# How a Nanobody Meets the Helical Face of ComFB

## The starting design and how it sits

The target is competence protein ComFB from Clostridia, in a sequence that may be one domain of it. The binder is a nanobody of 112 residues. Nothing here was measured in a laboratory: structures and rankings alike come from a structure prediction model.

Target sequence: MYAIYYFIVLNIIYAGDCKMEKTKKEYVLVNIAEELVRKKARELMADYDICKCEKCFLDVCAIVLNQSDAMYYTTEKGKLLQLLEATDYQFKTDLVVMILQAMKSVKENPKH

Starting binder sequence: EVQLVESGGGLVQAGGSLRLSCVASGIDVENNALAWYRQPPGNERDWVATIAKKDLFYADSVKGRFTVSRDNAKNTLYLQMNSLEPEDTATYYCWDDIDNIWGQGTLVTVSS

In silico complex, binder last:
Amino acid sequence: MYAIYYFIVLNIIYAGDCKMEKTKKEYVLVNIAEELVRKKARELMADYDICKCEKCFLDVCAIVLNQSDAMYYTTEKGKLLQLLEATDYQFKTDLVVMILQAMKSVKENPKH
Amino acid sequence: EVQLVESGGGLVQAGGSLRLSCVASGIDVENNALAWYRQPPGNERDWVATIAKKDLFYADSVKGRFTVSRDNAKNTLYLQMNSLEPEDTATYYCWDDIDNIWGQGTLVTVSS
Repeated sequence: MYAIYYFIVLNIIYAGDCKMEKTKKEYVLVNIAEELVRKKARELMADYDICKCEKCFLDVCAIVLNQSDAMYYTTEKGKLLQLLEATDYQFKTDLVVMILQAMKSVKENPKH
Repeated sequence: EVQLVESGGGLVQAGGSLRLSCVASGIDVENNALAWYRQPPGNERDWVATIAKKDLFYADSVKGRFTVSRDNAKNTLYLQMNSLEPEDTATYYCWDDIDNIWGQGTLVTVSS
């Protein structure tokens, strides 16, 4: 499984626990849906009859992300739980449907 | 293990019709995103059509002539091809967008 690499640092707290200084632990606030959508949209758009410019790509991603459930995590355990949900075929199919619907919308009304 | 097996290809005269089948095992066609691609002789594979849940998507070159459908009881995806043209000559492949699995392909030859 490929890790999704993007970091949103909203409230990194290293306060109050001396042993934390030896094993620095960074807390993040990450929406894993962003990486999932970006990756799948790139794959689908590469093969389909749609403009592949950065603006059209970002418009597809934005439409999908605004309709999808947020998948935030702050811990490694939370990340694993979100990734396990993302392995579900119903989730994967729903993601593909949303991306294809967004691609149709962008193709019909591009804003580039 | 996911397997996709295409059939129904053959030689047909221009203006004719042909129906391709893709029998799936290891997945349910109802709850998946499945596509038809084609590879003309000496060329790259081109996307033809996709069915994801209740949504249907077609390449511009086949709209109005090709129809995708499925039979969930037989776990089979169909491609109905009408008004065939010599340019439709290709090996047709079934593709699983979720598992990234190809079938072995079925050859369609359209003679003028």

Residues are numbered sequentially along each chain, not by an antibody scheme. The nanobody sits mainly on target helices. The middle of the surface is greasy, with V96, V97 and L100, and polar or charged side chains surround it: K40, E43, Y89, K92, D94, Q101, K104 and K107. A short loop adds Y48 and D49.

All three CDRs take part. In CDR1, binder N31 makes a backbone hydrogen bond to target T93, and A33 packs against V96. In CDR2, T50 meets Y48, K53 pairs with D94, D55 hydrogen-bonds to Q101, and F57 lies on L100 and Q101. In CDR3, the backbone of D97 bonds to K40, I98 packs on Y89 and K92, and D99 hydrogen-bonds to Y89. The framework helps too: Y37 and W47 touch D47, and D60 forms a salt bridge with K107.

Each step below makes two swaps in the working design, meaning the best-ranked version at that point.

## CDR2 over the greasy centre

The first step pairs K53R with F57L, both in CDR2. The result ranks about the same as the working design, which stays as it was. R53 keeps the lysine's salt bridge with target D94 and its packing on T93 and V97, and adds a hydrogen bond to Q90. L57 still packs on L100 but loses Q101. The added polar contact may offset the smaller greasy side chain.

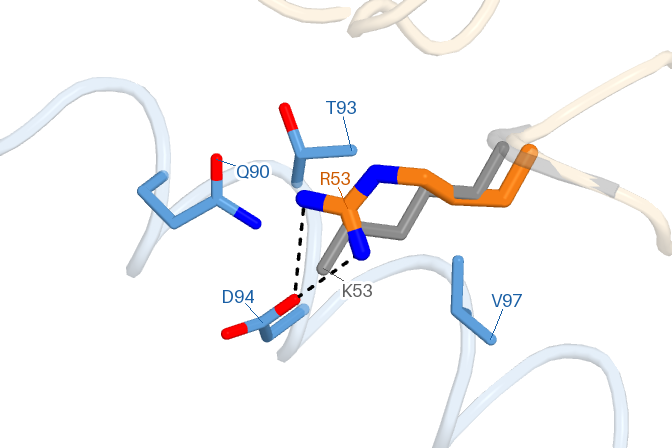
K53R beside target residues Q90, T93, D94 and V97, with the old side chain in gray, the new one in orange and the target in blue. These views use one predicted model apiece and draw its polar contacts as dashes; only those that persist from model to model count as bonds in the text.

## CDR3 and CDR1 around Y89

Next come I98F and D99N, neighbours in CDR3. This version ranks far worse, and neither swap is kept. I98 had packed on target Y89 and K92, while D99 had touched and hydrogen-bonded to Y89. The model now finds no dependable placement for the binder, so there are no new contacts to compare. Phenylalanine is bulkier than isoleucine and may not fit the same space, though the pair leaves the blame unassigned.

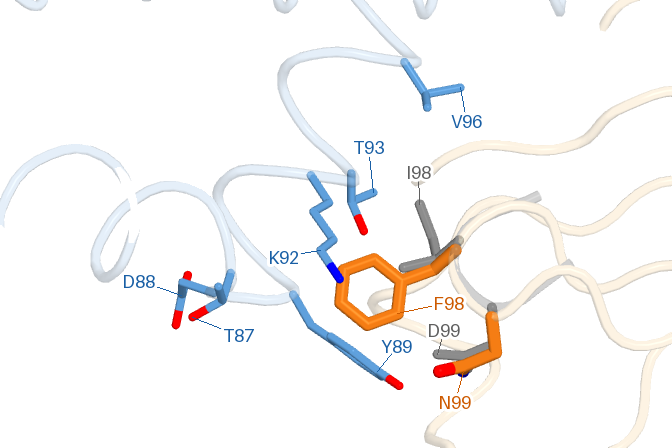
I98F and D99N laid onto the earlier design's pose, near target residues Y89, K92, T93 and V96.

N32V and A33P then alter CDR1. The outcome is again far worse, and the working design does not change. N32 had only grazed target Y89 and T93, whereas A33 packed on V96. With both replaced, the predicted placement is lost. Proline restricts the backbone, which could disturb this loop, but the valine was not tested separately.

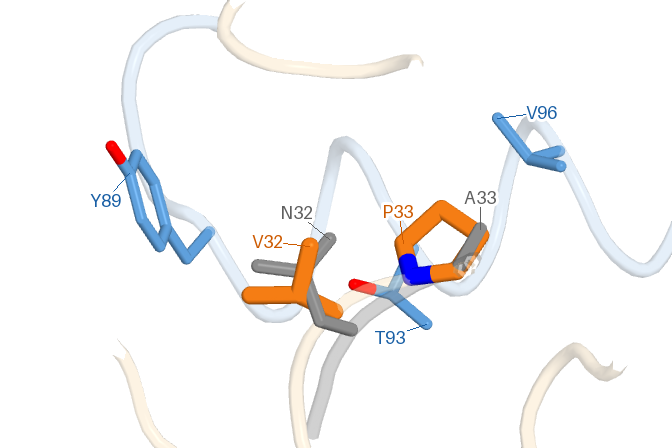
N32V and A33P laid onto the earlier design's pose, near target residues Y89, T93 and V96.

In CDR3, D97N and I98N go in together. They rank about the same as the working design and are not carried forward. N97 keeps the backbone hydrogen bond to target K40 and adds one from its side chain. N98 still packs on Y89 and K92, and gains a hydrogen bond to T93. Elsewhere, W47 stops packing on D47, and D60 loses its backbone bond to D49. The new polar contacts perhaps balance those losses.

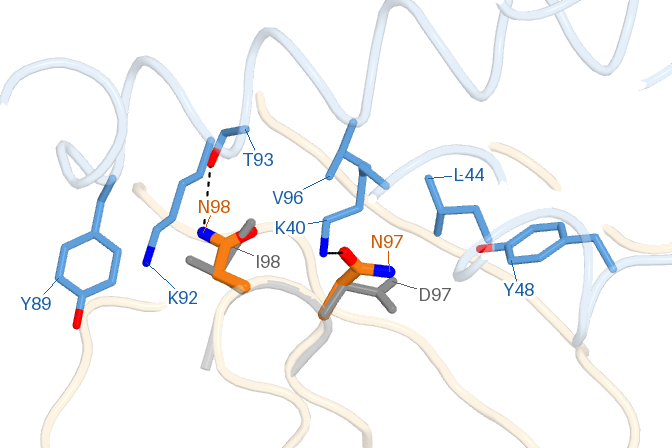
D97N and I98N near target residues K40, Y89, K92 and T93.

## CDR2 and CDR3 on either side of V96

F57L returns, this time with I98M. The pair ranks far worse, so F57 and I98 both stay. F57 had covered target L100 and Q101, and I98 had covered Y89 and K92; the model no longer places the binder reliably. Methionine is more flexible than isoleucine and may hold this spot less firmly. That is only a suspicion, since F57L was changed as well.

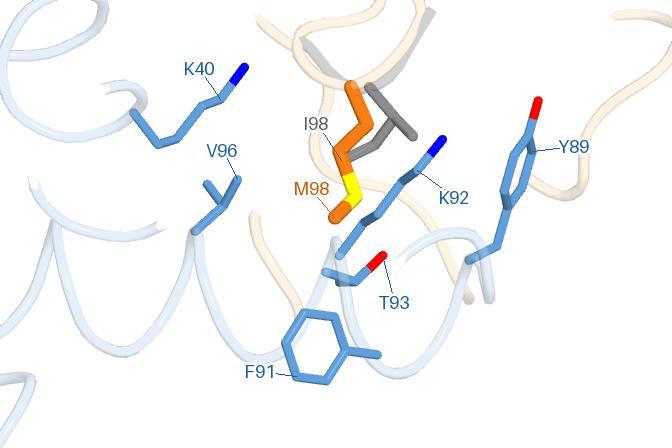
I98M laid onto the earlier design's pose, near target residues Y89, K92, T93 and V96.

D55N and F57V both fall in CDR2. Together they rank worse, and the working design remains in place. D55 had hydrogen-bonded to target Q101, and F57 had packed on L100 and that same Q101. No trustworthy set of contacts replaces these. Valine offers much less greasy surface than phenylalanine, a likely handicap over L100, although the loss of charge at 55 could matter as well.

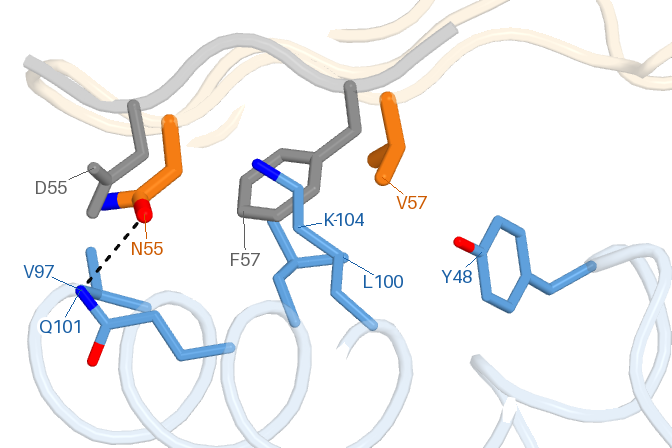
D55N and F57V near target residues L100, Q101 and K104.

N32T is tried with I98K, one swap in CDR1 and one in CDR3. The ranking is far worse, and neither is adopted. N32 had made only slight contact with the target, but I98 packed on Y89 and K92. The binder's position becomes uncertain in the model. Lysine at 98 would bring a positive charge towards the positive K92, a probable source of repulsion.

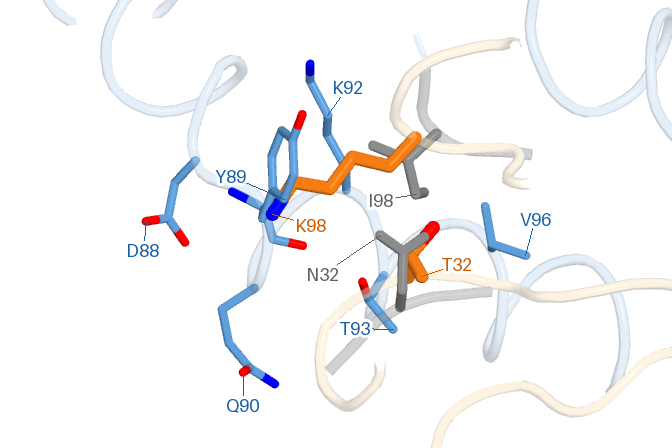
N32T and I98K laid onto the earlier design's pose, near target residues Y89, K92, T93 and V96.

## A33 and D55, then Y89 again

With A33M and D55R, the changes reach CDR1 and CDR2. This design ranks far worse, so A33 and D55 are retained. A33 had packed on target V96, and D55 had hydrogen-bonded to Q101; afterwards no reliable interface is predicted. Arginine reverses the charge at 55, which may be unwelcome on a helix that also carries K104 and K107. Methionine's extra bulk at 33 is not ruled out.

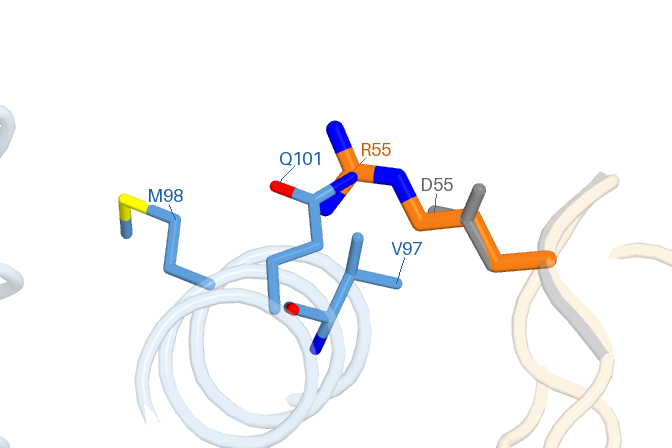
D55R laid onto the earlier design's pose, near target residues V97 and Q101.

D55P and D99Y come next, in CDR2 and CDR3. They too rank far worse and are left behind. The binder gives up D55, which bonded to target Q101, and D99, which bonded to and packed on Y89. The prediction offers no firm pose in return. Proline's side chain cannot hydrogen-bond to Q101 as aspartate's did, but the tyrosine may share responsibility.

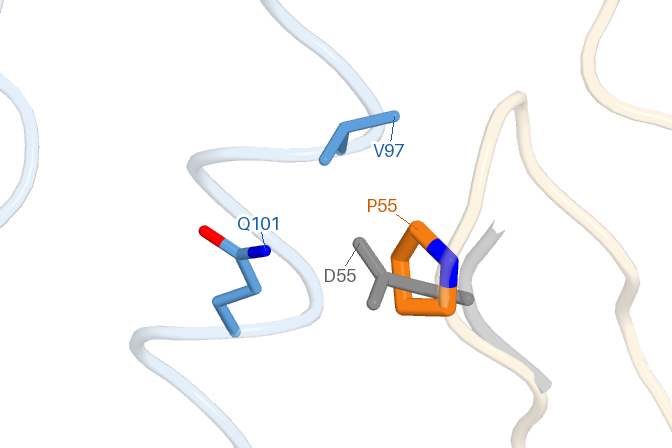
D55P laid onto the earlier design's pose, near target residues V97 and Q101.

K53R then reappears, paired with D99I. The result ranks far better, and both swaps enter the working design. R53 makes the contacts seen before: the salt bridge with target D94, the packing on T93 and V97, and the hydrogen bond to Q90. I99 gives up the aspartate's hydrogen bond to Y89 but still packs on it. F57 now also reaches K104, and I98 reaches T93. Because K53R left the ranking level in its earlier pairing, much of the gain may come from placing a greasy side chain against the aromatic Y89.

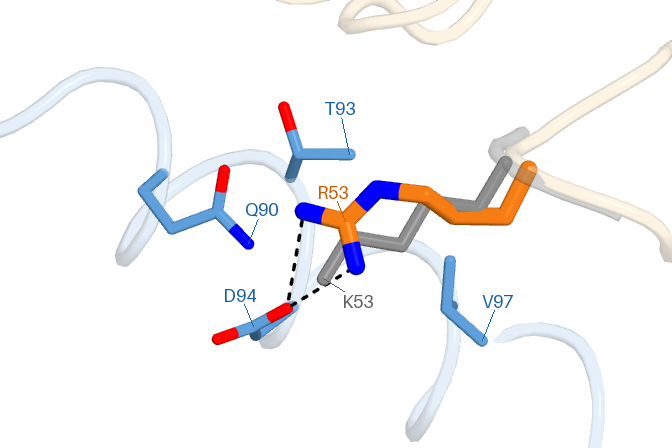
K53R near target residues Q90, T93, D94 and V97.

## The K40 and Y89 edges

N32D and D97L are now added to that improved version. They rank far worse, and the working design keeps N32 and D97. N32 barely met target T93, while D97 now formed a salt bridge with K40. The new pose cannot be trusted. Leucine has no charge to offer K40, so the lost salt bridge is a reasonable suspect.

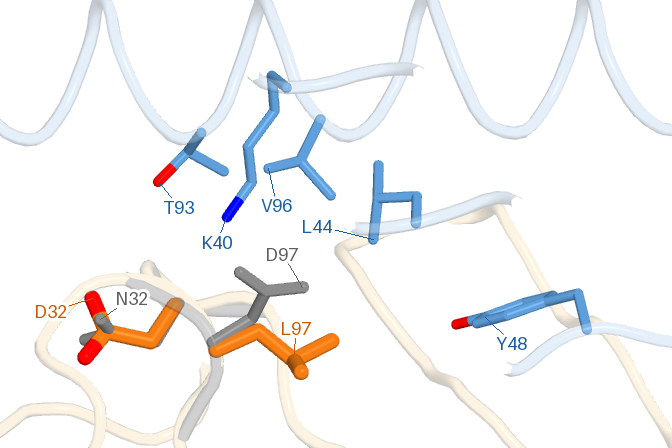
N32D and D97L laid onto the earlier design's pose, near target residues K40, T93 and V96.

F57L and I99V trim two greasy side chains at once. The ranking falls far below that of the working design, which is left unaltered. F57 had covered target L100, Q101 and K104, and I99 had packed on Y89. Neither contact can be followed into the new prediction, which is unsettled. Leucine and valine are both smaller than what they replace, and the combined loss of greasy surface may be too great.

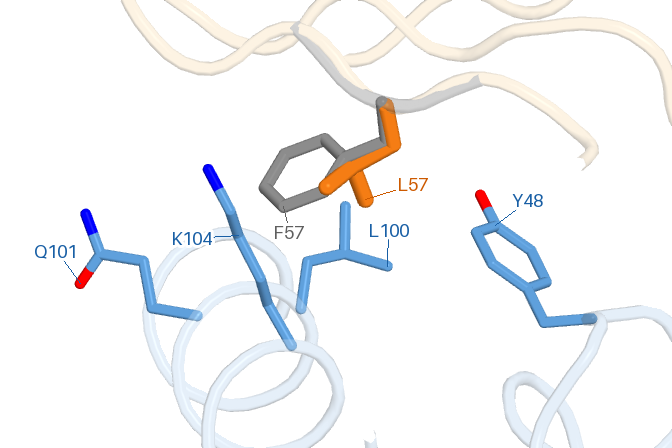
F57L laid onto the earlier design's pose, near target residues L100, Q101 and K104.

I99V is next joined to N32D. This time the ranking is about level, and the working design stands. D32 hydrogen-bonds to target Y89 and packs on it, where N32 had merely brushed T93. V99 continues to pack on Y89. The contact gained at 32 may make up for the smaller side chain at 99.

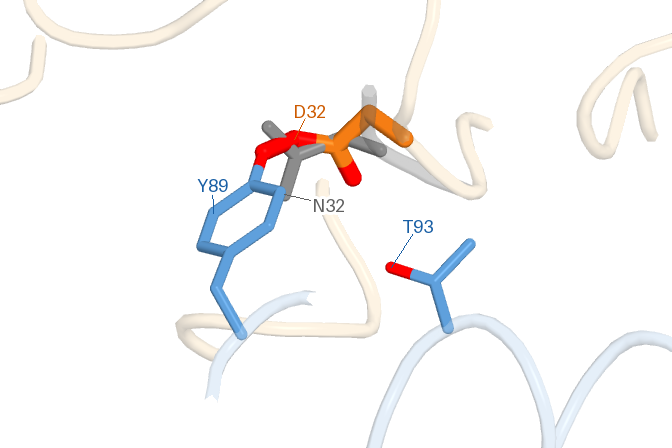
N32D near target residues Y89 and T93.

D97L and N100E change two CDR3 positions together. The pair ranks better and is carried forward. L97 drops the salt bridge with target K40 and packs on V96 instead. E100 sits where N100 had no steady contact, and it forms a new salt bridge with K40, though it also lies near the like-charged E43. T50 gains packing on Y48. The acid at 100 appears to take over the charge pairing that aspartate supplied at 97, leaving leucine free to meet a greasy neighbour.

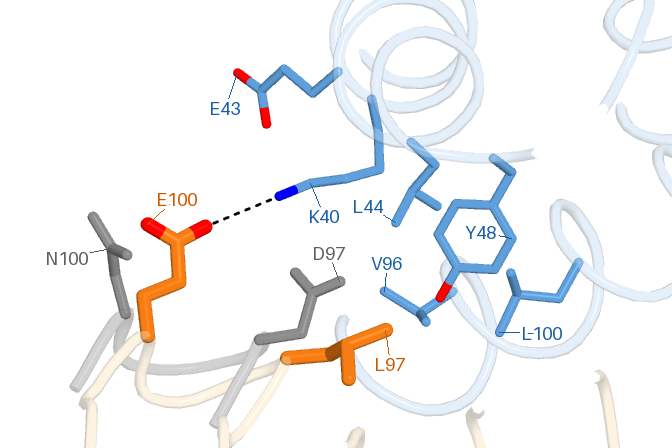
D97L and N100E near target residues K40, E43 and V96.

## From Y89 across to K104

N32D and F57L, each seen before with other partners, are now combined. The result ranks better, and both join the working design. D32 keeps the hydrogen bond to target Y89 that N32 already made in this version. L57 holds on to L100 and K104 and adds packing on Y48. There are costs: W47 loses its hydrogen bond to Y48, and R53 no longer packs on T93. The wider greasy contact of L57 may help, but the separate effects are unknown.

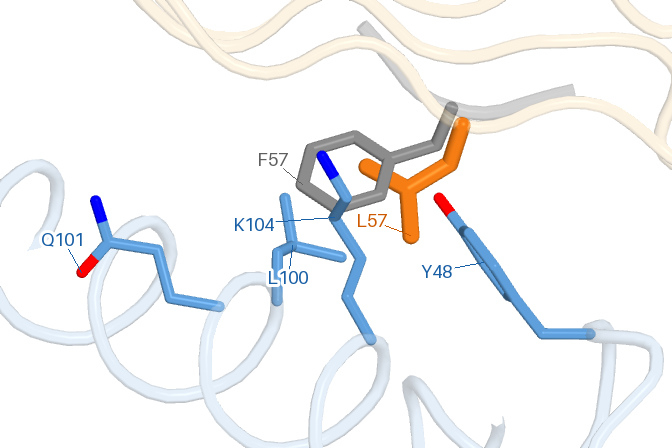
F57L near target residues Y48, L100 and K104.

T50W and I98N follow, in CDR2 and CDR3. They rank far worse, and neither is kept. W50 loses the threonine's hydrogen bond to target Y48 but packs broadly on L44, D47, Y48, L100 and M103. N98 bonds to T93 and packs on K92, yet gives up Y89, T93 and V96 as packing partners. N31, A33 and R53 gain contacts, while D60 loses its hold on D49, and L97 its packing on V96. The bulky tryptophan may push neighbours out of place, so its own added contacts are a poor guide to the whole.

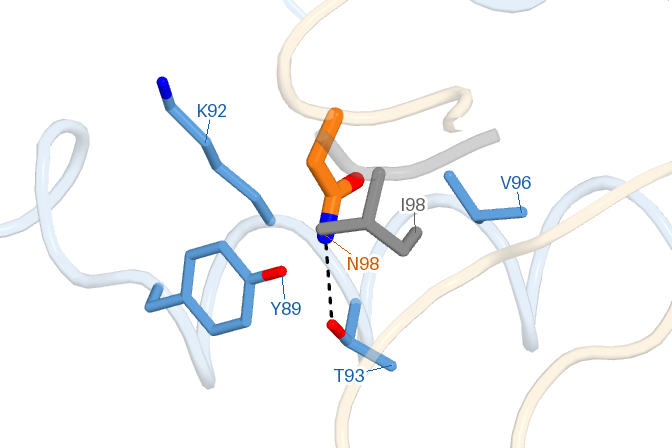
I98N near target residues Y89, K92, T93 and V96.

L57I and I98V exchange greasy residues for others. The ranking is worse, and the working design keeps its leucine and isoleucine. I57 touches only target L100, having lost Y48 and K104. V98 still packs on Y89, K92 and T93 but no longer on V96. The loss of greasy contact at both positions fits the poorer result.

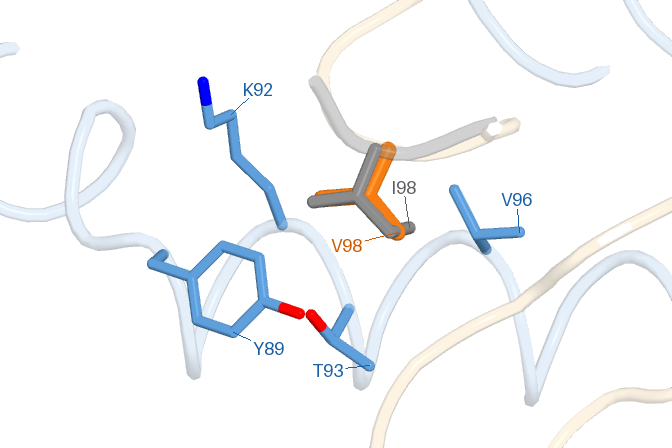
I98V near target residues Y89, K92, T93 and V96.

## The charged pairs at D94 and K40

R53Y and E100P replace two charged side chains. This version ranks far worse and is not adopted. R53 had paired with target D94 and packed on V97, and E100 had paired with K40. The model gives no dependable pose for their replacements. Neither tyrosine nor proline can form those salt bridges, which probably counts against the pair.

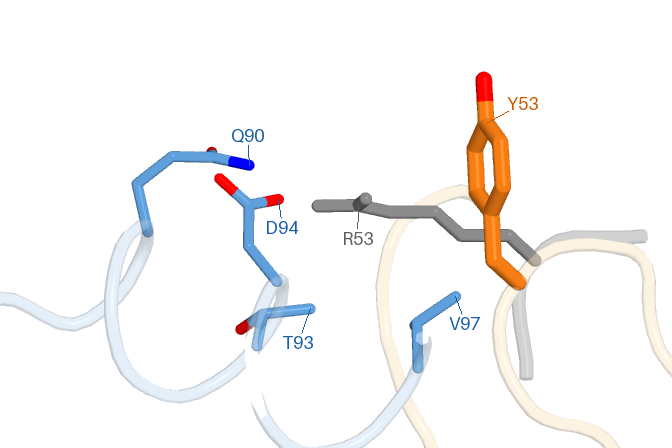
R53Y laid onto the earlier design's pose, near target residues D94 and V97.

D55L and E100Y also remove two charges. The ranking is far worse again, and D55 and E100 remain. L55 packs on target L100 and Q101 but loses the hydrogen bond to Q101. Y100 hydrogen-bonds to K40 and E43, without the salt bridge to K40. Those substitute contacts evidently do not rescue the ranking, perhaps because two acids have left a surface rich in lysine.

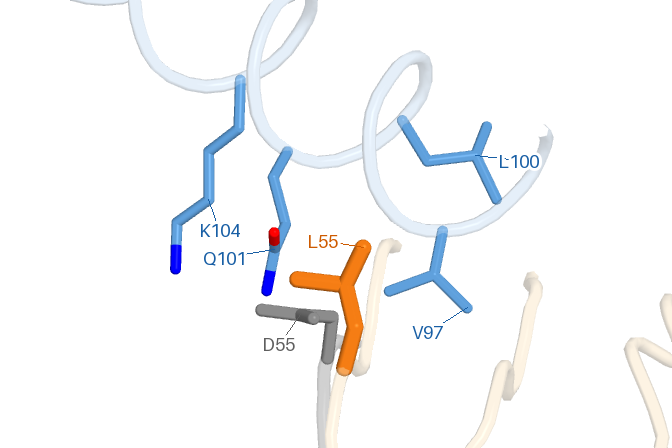
D55L near target residues L100, Q101 and K104.

The best design overall is therefore the one that took up N32D and F57L. Relative to the start it also carries K53R, D97L, D99I and N100E, and it ranks far better.

Final binder sequence: EVQLVESGGGLVQAGGSLRLSCVASGIDVENDALAWYRQPPGNERDWVATIARKDLLYADSVKGRFTVSRDNAKNTLYLQMNSLEPEDTATYYCWDLIIEIWGQGTLVTVSS

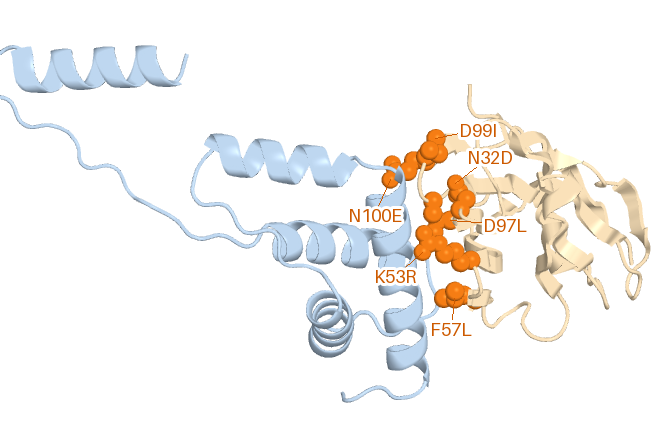
The whole final complex, with the target in pale blue, the binder in pale orange and the changed side chains as orange spheres.

## What this target wants from a binder

The predictions favor a greasy core with charges placed around it. In CDR3, isoleucine at 98 covers Y89, K92, T93 and V96. Phenylalanine, methionine, lysine and valine all appear in lower-ranked pairs there; asparagine holds level once and falls far behind once. At 99, isoleucine against Y89 looks favorable. Valine is less certain, since its outcome depends on its partner.

In CDR2, leucine at 57 is best regarded as dependent on its surroundings: it succeeds in the final setting but sits in losing pairs elsewhere. Valine and isoleucine at 57 appear only in poorer designs.

Charge should answer charge. A basic residue at 53 suits D94, and arginine is the form carried into the best design. An acid near K40 also seems useful, and glutamate at 100 can fill that role when leucine occupies 97. Aspartate at 55 meets Q101, and every replacement tried there belongs to a lower-ranked pair. Aspartate at 32 can bond to Y89, but its benefit was never isolated.

What to avoid is less settled, because every step changed two residues. The predictions still advise caution with proline at 33, 55 or 100, a positive charge at 98 or 55, and tryptophan at 50. The framework contacts of Y37, W47 and D60 were never altered, so their importance remains untested.